The binder covered a patch of bacterial biotin carboxylase made of strands and adjoining loops. Methionines, an isoleucine, a proline and a leucine gave this surface its nonpolar character, while the loops added several acidic side chains and a lysine.

The target sequence was: MSETIQSDMGANVWKILVAPGDRVEEESTLMILEAMKMEIPILAEDAGTVVAVHVAEGDSVASGQPLVEFETA

The starting design, a helical minibinder of 81 residues, was: SEIEDLETAIAILRVLRRQLFRKPSVETQIKVFKRIGEYLGLDEGFARAVEEDTSIGFMLEVQNFLLSLLEERLREAKAAQ

The two are predicted to dock like this:
Amino acid sequence: MSETIQSDMGANVWKILVAPGDRVEEESTLMILEAMKMEIPILAEDAGTVVAVHVAEGDSVASGQPLVEFETA
Amino acid sequence: SEIEDLETAIAILRVLRRQLFRKPSVETQIKVFKRIGEYLGLDEGFARAVEEDTSIGFMLEVQNFLLSLLEERLREAKAAQ
Repeated sequence: MSETIQSDMGANVWKILVAPGDRVEEESTLMILEAMKMEIPILAEDAGTVVAVHVAEGDSVASGQPLVEFETA
Repeated sequence: SEIEDLETAIAILRVLRRQLFRKPSVETQIKVFKRIGEYLGLDEGFARAVEEDTSIGFMLEVQNFLLSLLEERLREAKAAQ
């Protein structure tokens, strides 16, 4: 099943920790966003494989903006 | 703007709440609680309390407390538009 992880907030992309093809486990950190001078980790909810990363480090993102496409199972 | 900041703070707390039972860094949650408390004007007693009790039950209480304050201020800010 394919799943798109979206940002919940306006933020800057500080660090991206995954790349397409990477296998991740539940609770793995996919990237870190920066908002209000706080570092907010974005976690995988399920184990799976990264299909695509839609953003780059340094990008500004809006609430609802897709970040990572992810295939579970 | 104040509305954007309030909405961002609320979103941050909701993200952290979803992560709470997935064992996110306690340090990250405490930093966020302290930063939002500072934004809201809460005093050093709040900052000390969130550092001293890292139980899940207390962290949920802190999240609910901060969300309540933020949502009230957001309602007030929107009403003043």

No affinity measurements underlie what follows; the structures and outcomes alike are predictions. Each trial altered the template, meaning the best design so far.

In trial 1, I12Y in helix 1 ranked far worse than the starting template. Isoleucine had nestled among target M9, A35 and I40, whereas the tyrosine variant could not be placed reliably. A large ring with a polar tip probably fitted poorly among these nonpolar groups.

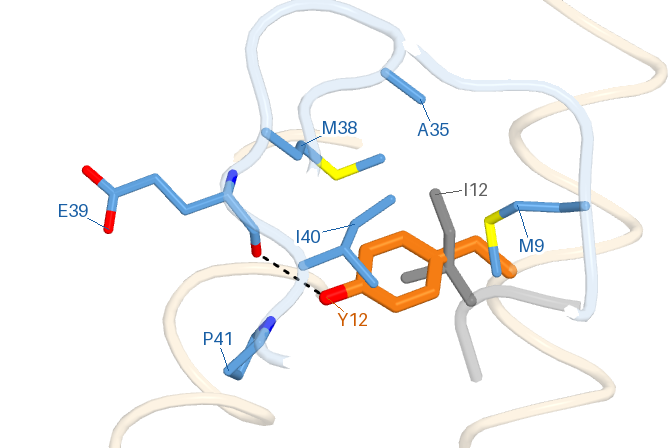
I12Y is shown near target M9, A35 and I40, with the old side chain gray, the new one orange and target residues blue. The close-ups each come from a single predicted structure, whose polar contacts are dashed; the discussion ignores those that don't recur across predictions.

Trial 2, T8N in helix 1, was a predicted loss. Threonine had rested against target M36, and with asparagine the binding arrangement became uncertain. Asparagine lacks threonine's methyl group and may have been too polar a partner for methionine.

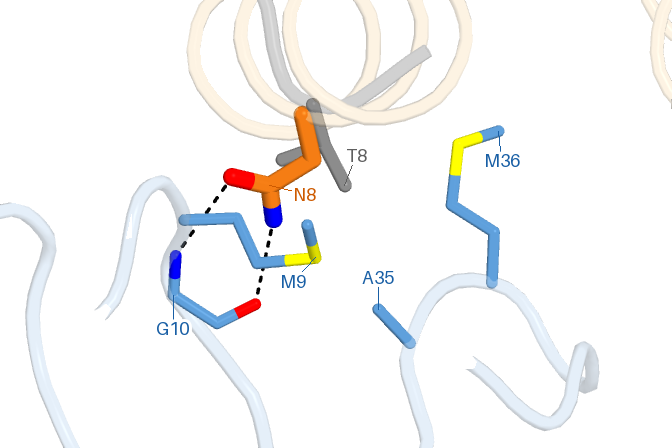
T8N is shown with target M9, G10, A35 and M36.

Trial 3 combined I12P and R18H in helix 1 and was far inferior by the score. No dependable complex emerged. Proline could have disrupted the helix where I12 met the nonpolar patch, while histidine would poorly reproduce arginine's salt bridge to target D8. Their effects could not be separated.

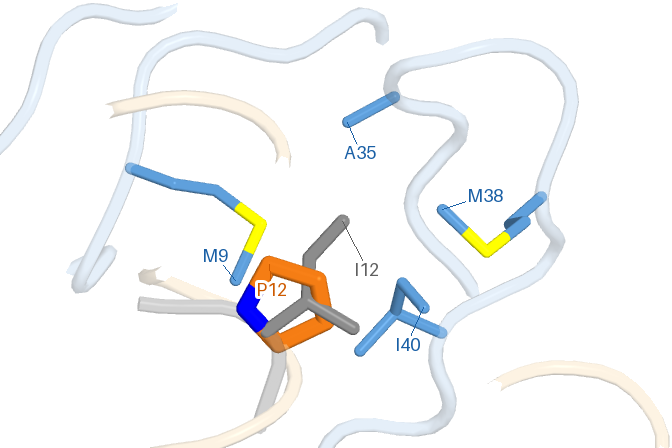
I12P, laid onto the earlier design's pose, appears beside target M9, A35, M38 and I40.

In trial 4, the loop replacement S25D ranked far better and entered the template. Neither serine nor aspartate made lasting contact with the target, but binder R22 gained a salt bridge to target E27. The benefit may therefore have been indirect, with aspartate influencing how the loop presented that arginine.

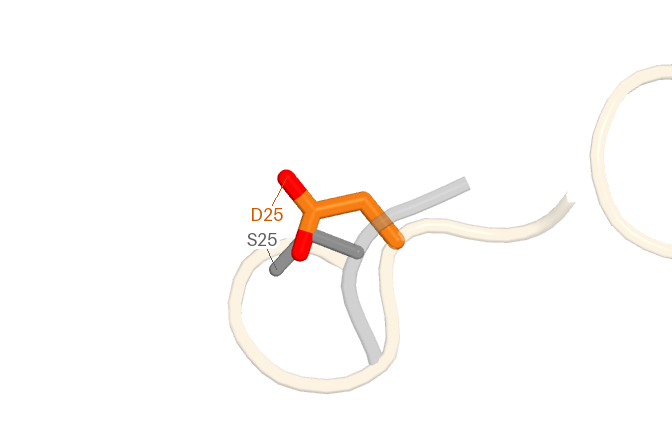
S25D is shown with no target residue close enough to draw.

K23G, in the same loop, ranked worse than this new template in trial 5. Lysine had lain against target E27, which glycine only grazed. Removing a positive side chain beside an acidic surface, or making the loop more flexible, could explain the result.

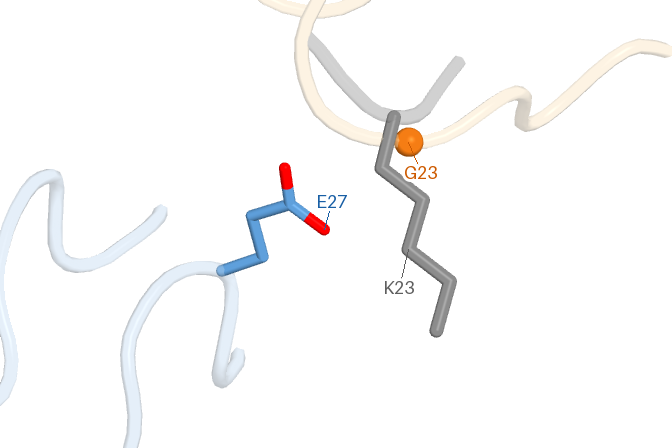
K23G is shown beside target E27.

Trial 6 paired A9V in helix 1 with Y39R in helix 2 and ranked about level, so the template stood. Valine kept alanine's contact with target M36, while arginine lost most of tyrosine's. Binder I12 also gained contact with target M36, and binder V15 with target I40, so small effects may have cancelled.

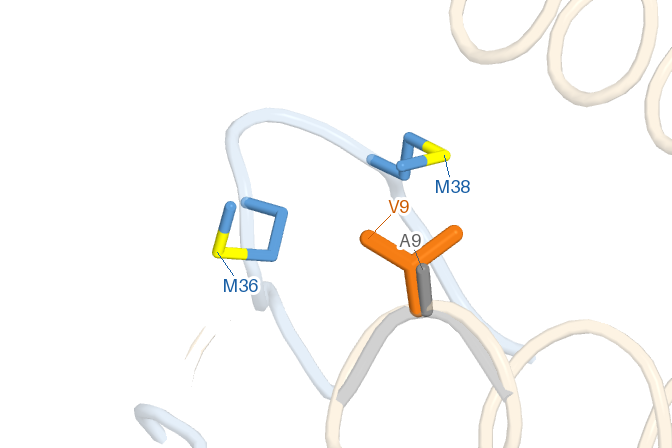
A9V appears with target M36 and M38.

Trial 7, V32Y in helix 2, brought a large predicted loss. Valine had sat against target M38, and the variant had no convincing placement. The space that accommodated a compact branched side chain was probably too tight for tyrosine.

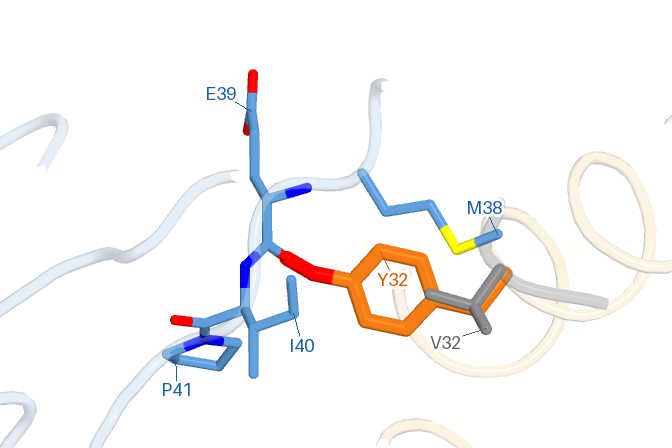
V32Y is shown with target M38, E39, I40 and P41.

At the same position, V32M also ranked far worse in trial 8. Methionine met target I40 instead of M38, binder R35 lost contact with target K37, and binder A11 reached target M9. Together, the two replacements suggested that position 32 depended on compact shape as well as nonpolar chemistry.

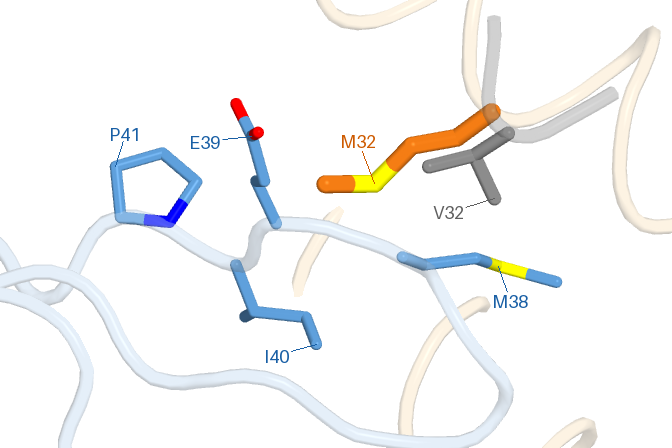
V32M appears alongside target M38, E39, I40 and P41.

In trial 9, V15W in helix 1 was far inferior by the score. Valine had touched target D8; tryptophan hydrogen-bonded to it and also reached target M9 and I40. Binder R22 gained a salt bridge to target E45 but no longer lay against E27, and binder Q19 lost its contacts with target P41 and L43. The bulky ring seemed to win local contacts at the expense of more valuable ones farther along.

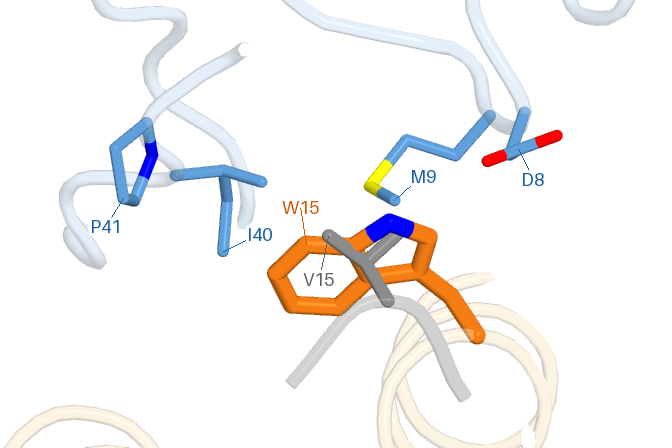
V15W is shown among target D8, M9, I40 and P41.

Trial 10 joined D5W in helix 1 to R22N in the following loop, for a large predicted loss. D5 had touched target M36, while R22 had formed salt bridges with target E26 and E27 and a hydrogen bond to the E45 backbone. The variant's position on the target was uncertain. Short, neutral asparagine was unlikely to sustain that network, although the tryptophan may also have contributed.

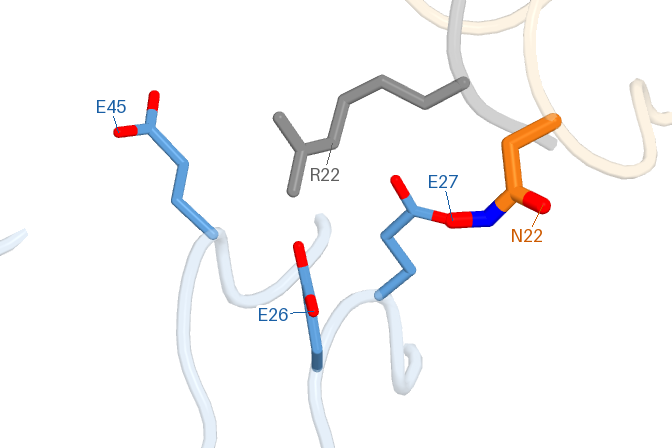
R22N is shown with target E26, E27 and E45.

In trial 11, A9M in helix 1 and L60E in helix 4 together ranked better, and both were carried forward. The binder's new methionine met target M36, as alanine had, perhaps offering it more nonpolar surface. Position 60 had no persistent target contact before or after, though glutamate could have affected the binder's own fold or charge. Neither replacement could be credited alone.

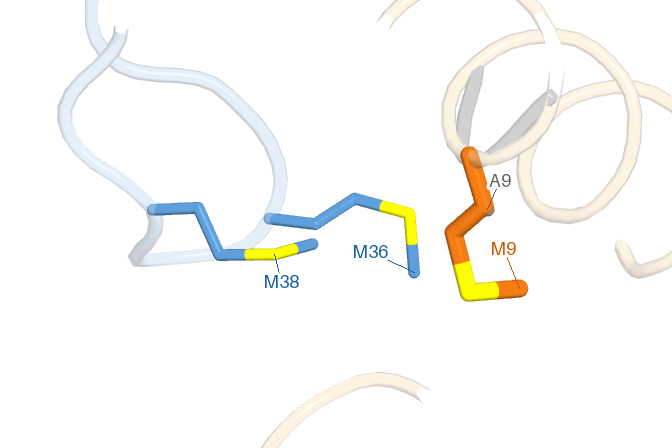
A9M appears beside target M36 and M38.

Trial 12, Q63I in helix 4, left the ranking essentially unchanged and was not kept. Neither side chain engaged the target consistently, which probably explained why exchanging a polar group for a nonpolar one mattered so little.

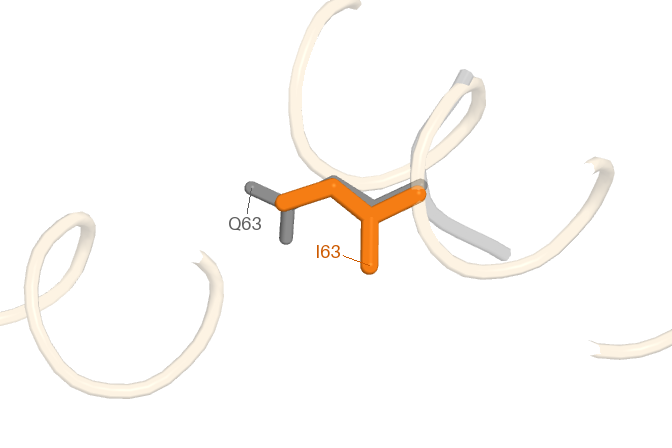
Q63I is shown with no target residue near enough to include.

The binder replacements M9I in helix 1 and Y39P in helix 2 were inferior by the score in trial 13. Isoleucine still met target M36, but proline gave up tyrosine's contact with it. Binder I12 gained contacts with target A35 and M36, and binder R35 no longer held its positive charge near target K37, yet these changes did not compensate. Proline may have disturbed its helix, though losing the methionine could also have mattered.

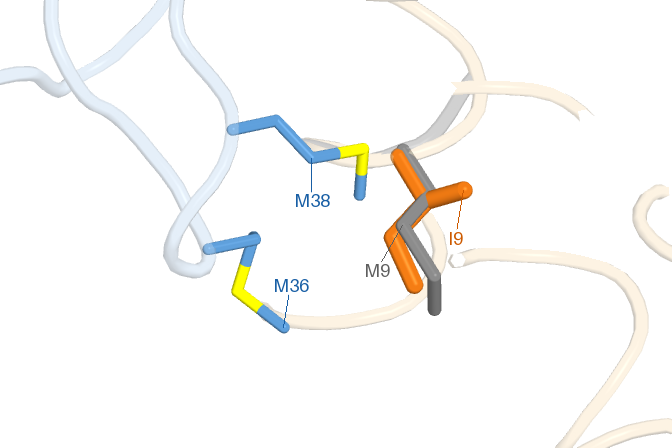
Binder M9I is shown with target M36 and M38.

Trial 14, Q19F in helix 1, ranked worse. Glutamine had hydrogen-bonded to the backbone of target P41 and leaned on L43. Phenylalanine touched target L43 and E45, but its ring could not supply the hydrogen bond, and the added contact was apparently a poor exchange.

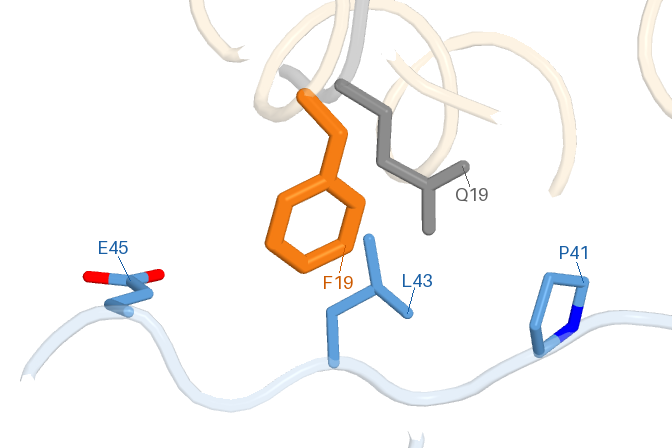
Q19F appears with target P41, L43 and E45.

A large predicted loss followed I12F in trial 15. In the template, this helix 1 isoleucine lay among target M9, M38 and I40; with phenylalanine, no reliable arrangement was found. Since the ring fared badly even without tyrosine's hydroxyl, aromatic bulk or shape was the likelier problem in both variants.

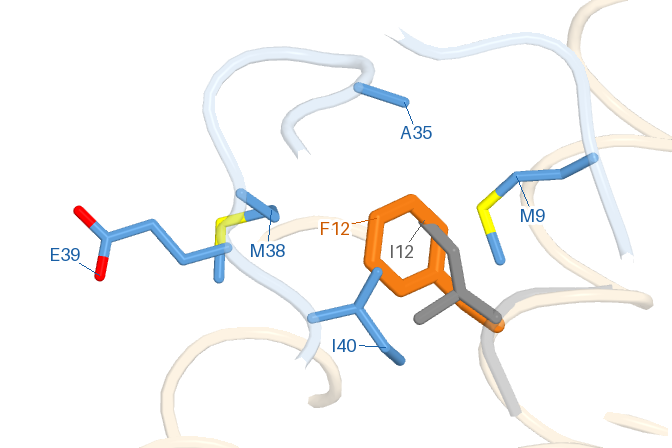
I12F is shown among target M9, A35, M38 and I40.

In trial 16, Q19K in helix 1 ranked far worse. Lysine preserved the contact with target L43 but lost the hydrogen bond to the P41 backbone, and binder R22 ceased to rest against target E27. Both replacements at position 19 thus pointed to the value of glutamine's amide, and the disturbance at R22 may have added to lysine's cost.

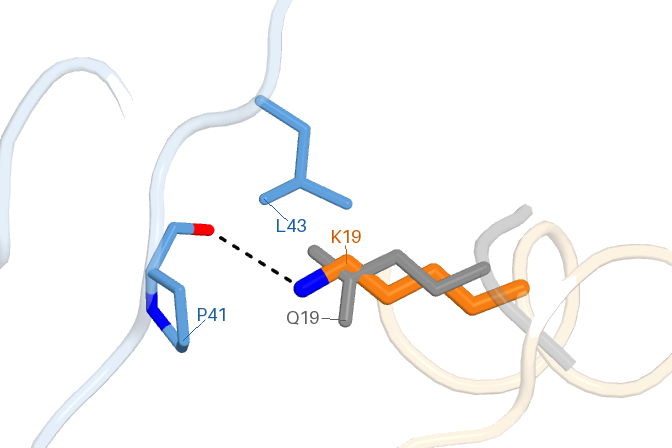
Q19K is shown beside target P41 and L43.

Trial 17, D5N in helix 1, was about even with the template and was not adopted. Both of these similarly sized side chains touched target M36, suggesting that the contact did not depend on a negative charge.

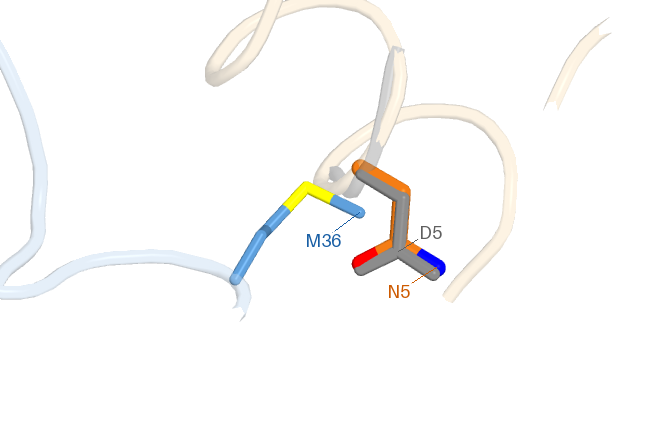
D5N appears next to target M36.

With T28V in helix 2, trial 18 produced a predicted gain and a new template. Threonine had only brushed target E39 and P41, whereas valine settled against P41. Exchanging a hydroxyl for a methyl group preserved the branched shape and probably gave the proline ring a better nonpolar partner.

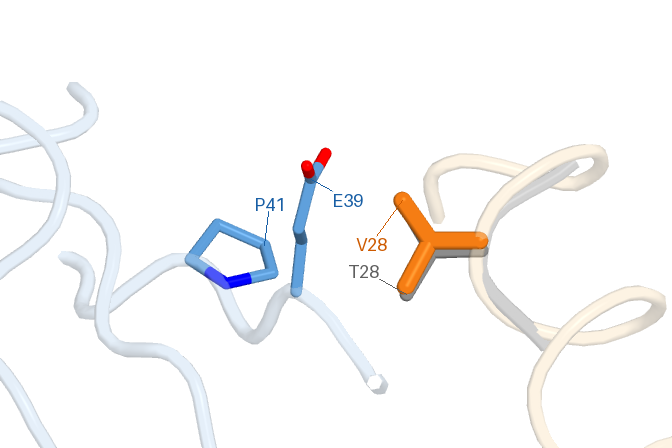
T28V is shown with target E39 and P41.

In trial 19, T8I in helix 1 made no appreciable difference to the ranking, and threonine stayed. Isoleucine maintained the contact with target M36. Set beside the asparagine result, this suggested that the position suited a beta-branched side chain bearing a methyl group and did not need the hydroxyl.

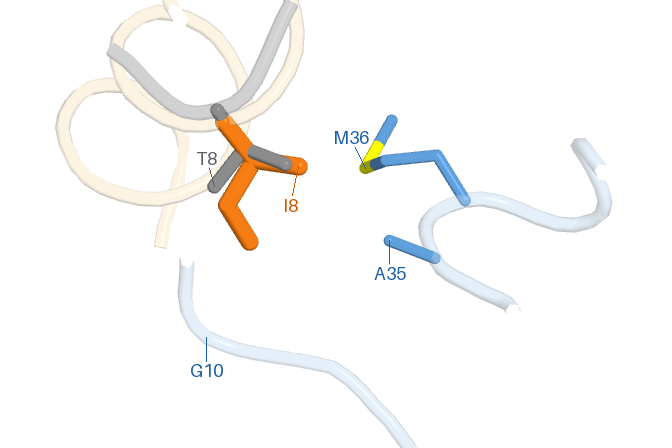
T8I appears with target G10, A35 and M36.

The best design overall came from trial 18 and carried A9M, S25D, T28V and L60E. It ranked far better than the starting design, and its interface was predicted with confidence.

Its sequence was: SEIEDLETMIAILRVLRRQLFRKPDVEVQIKVFKRIGEYLGLDEGFARAVEEDTSIGFMEEVQNFLLSLLEERLREAKAAQ

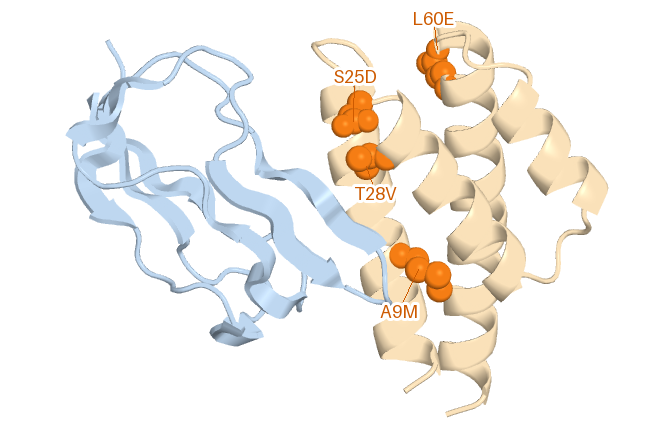
The whole final complex is shown with the target pale blue, the binder pale orange and the side chains that differ from the start as orange spheres.

Against this target, the predictions favored a closely fitted nonpolar center: binder I12 among target M9, M38 and I40, binder V32 and I36 against target M38, and binder V28 against target P41. Binder positions 5, 8, 9 and 39 surrounded target M36 and allowed more variety, including aspartate or asparagine at 5 and threonine or isoleucine at 8. Methionine at binder position 9 was favored in combination with E60.

Around that center, the favored designs kept specific polar partners: binder R18 for target D8, binder Q19 for the backbone of target P41, and binder R22 and K23 for the target's acidic loop residues, with aspartate at binder position 25 apparently helping indirectly. The predictions argued against aromatic rings at binder positions 12, 15 and 32, methionine at 32, asparagine at 8, glycine at 23 and giving up the hydrogen bond at 19. Prolines in the contacting helices also looked risky, although they were tried only alongside other replacements.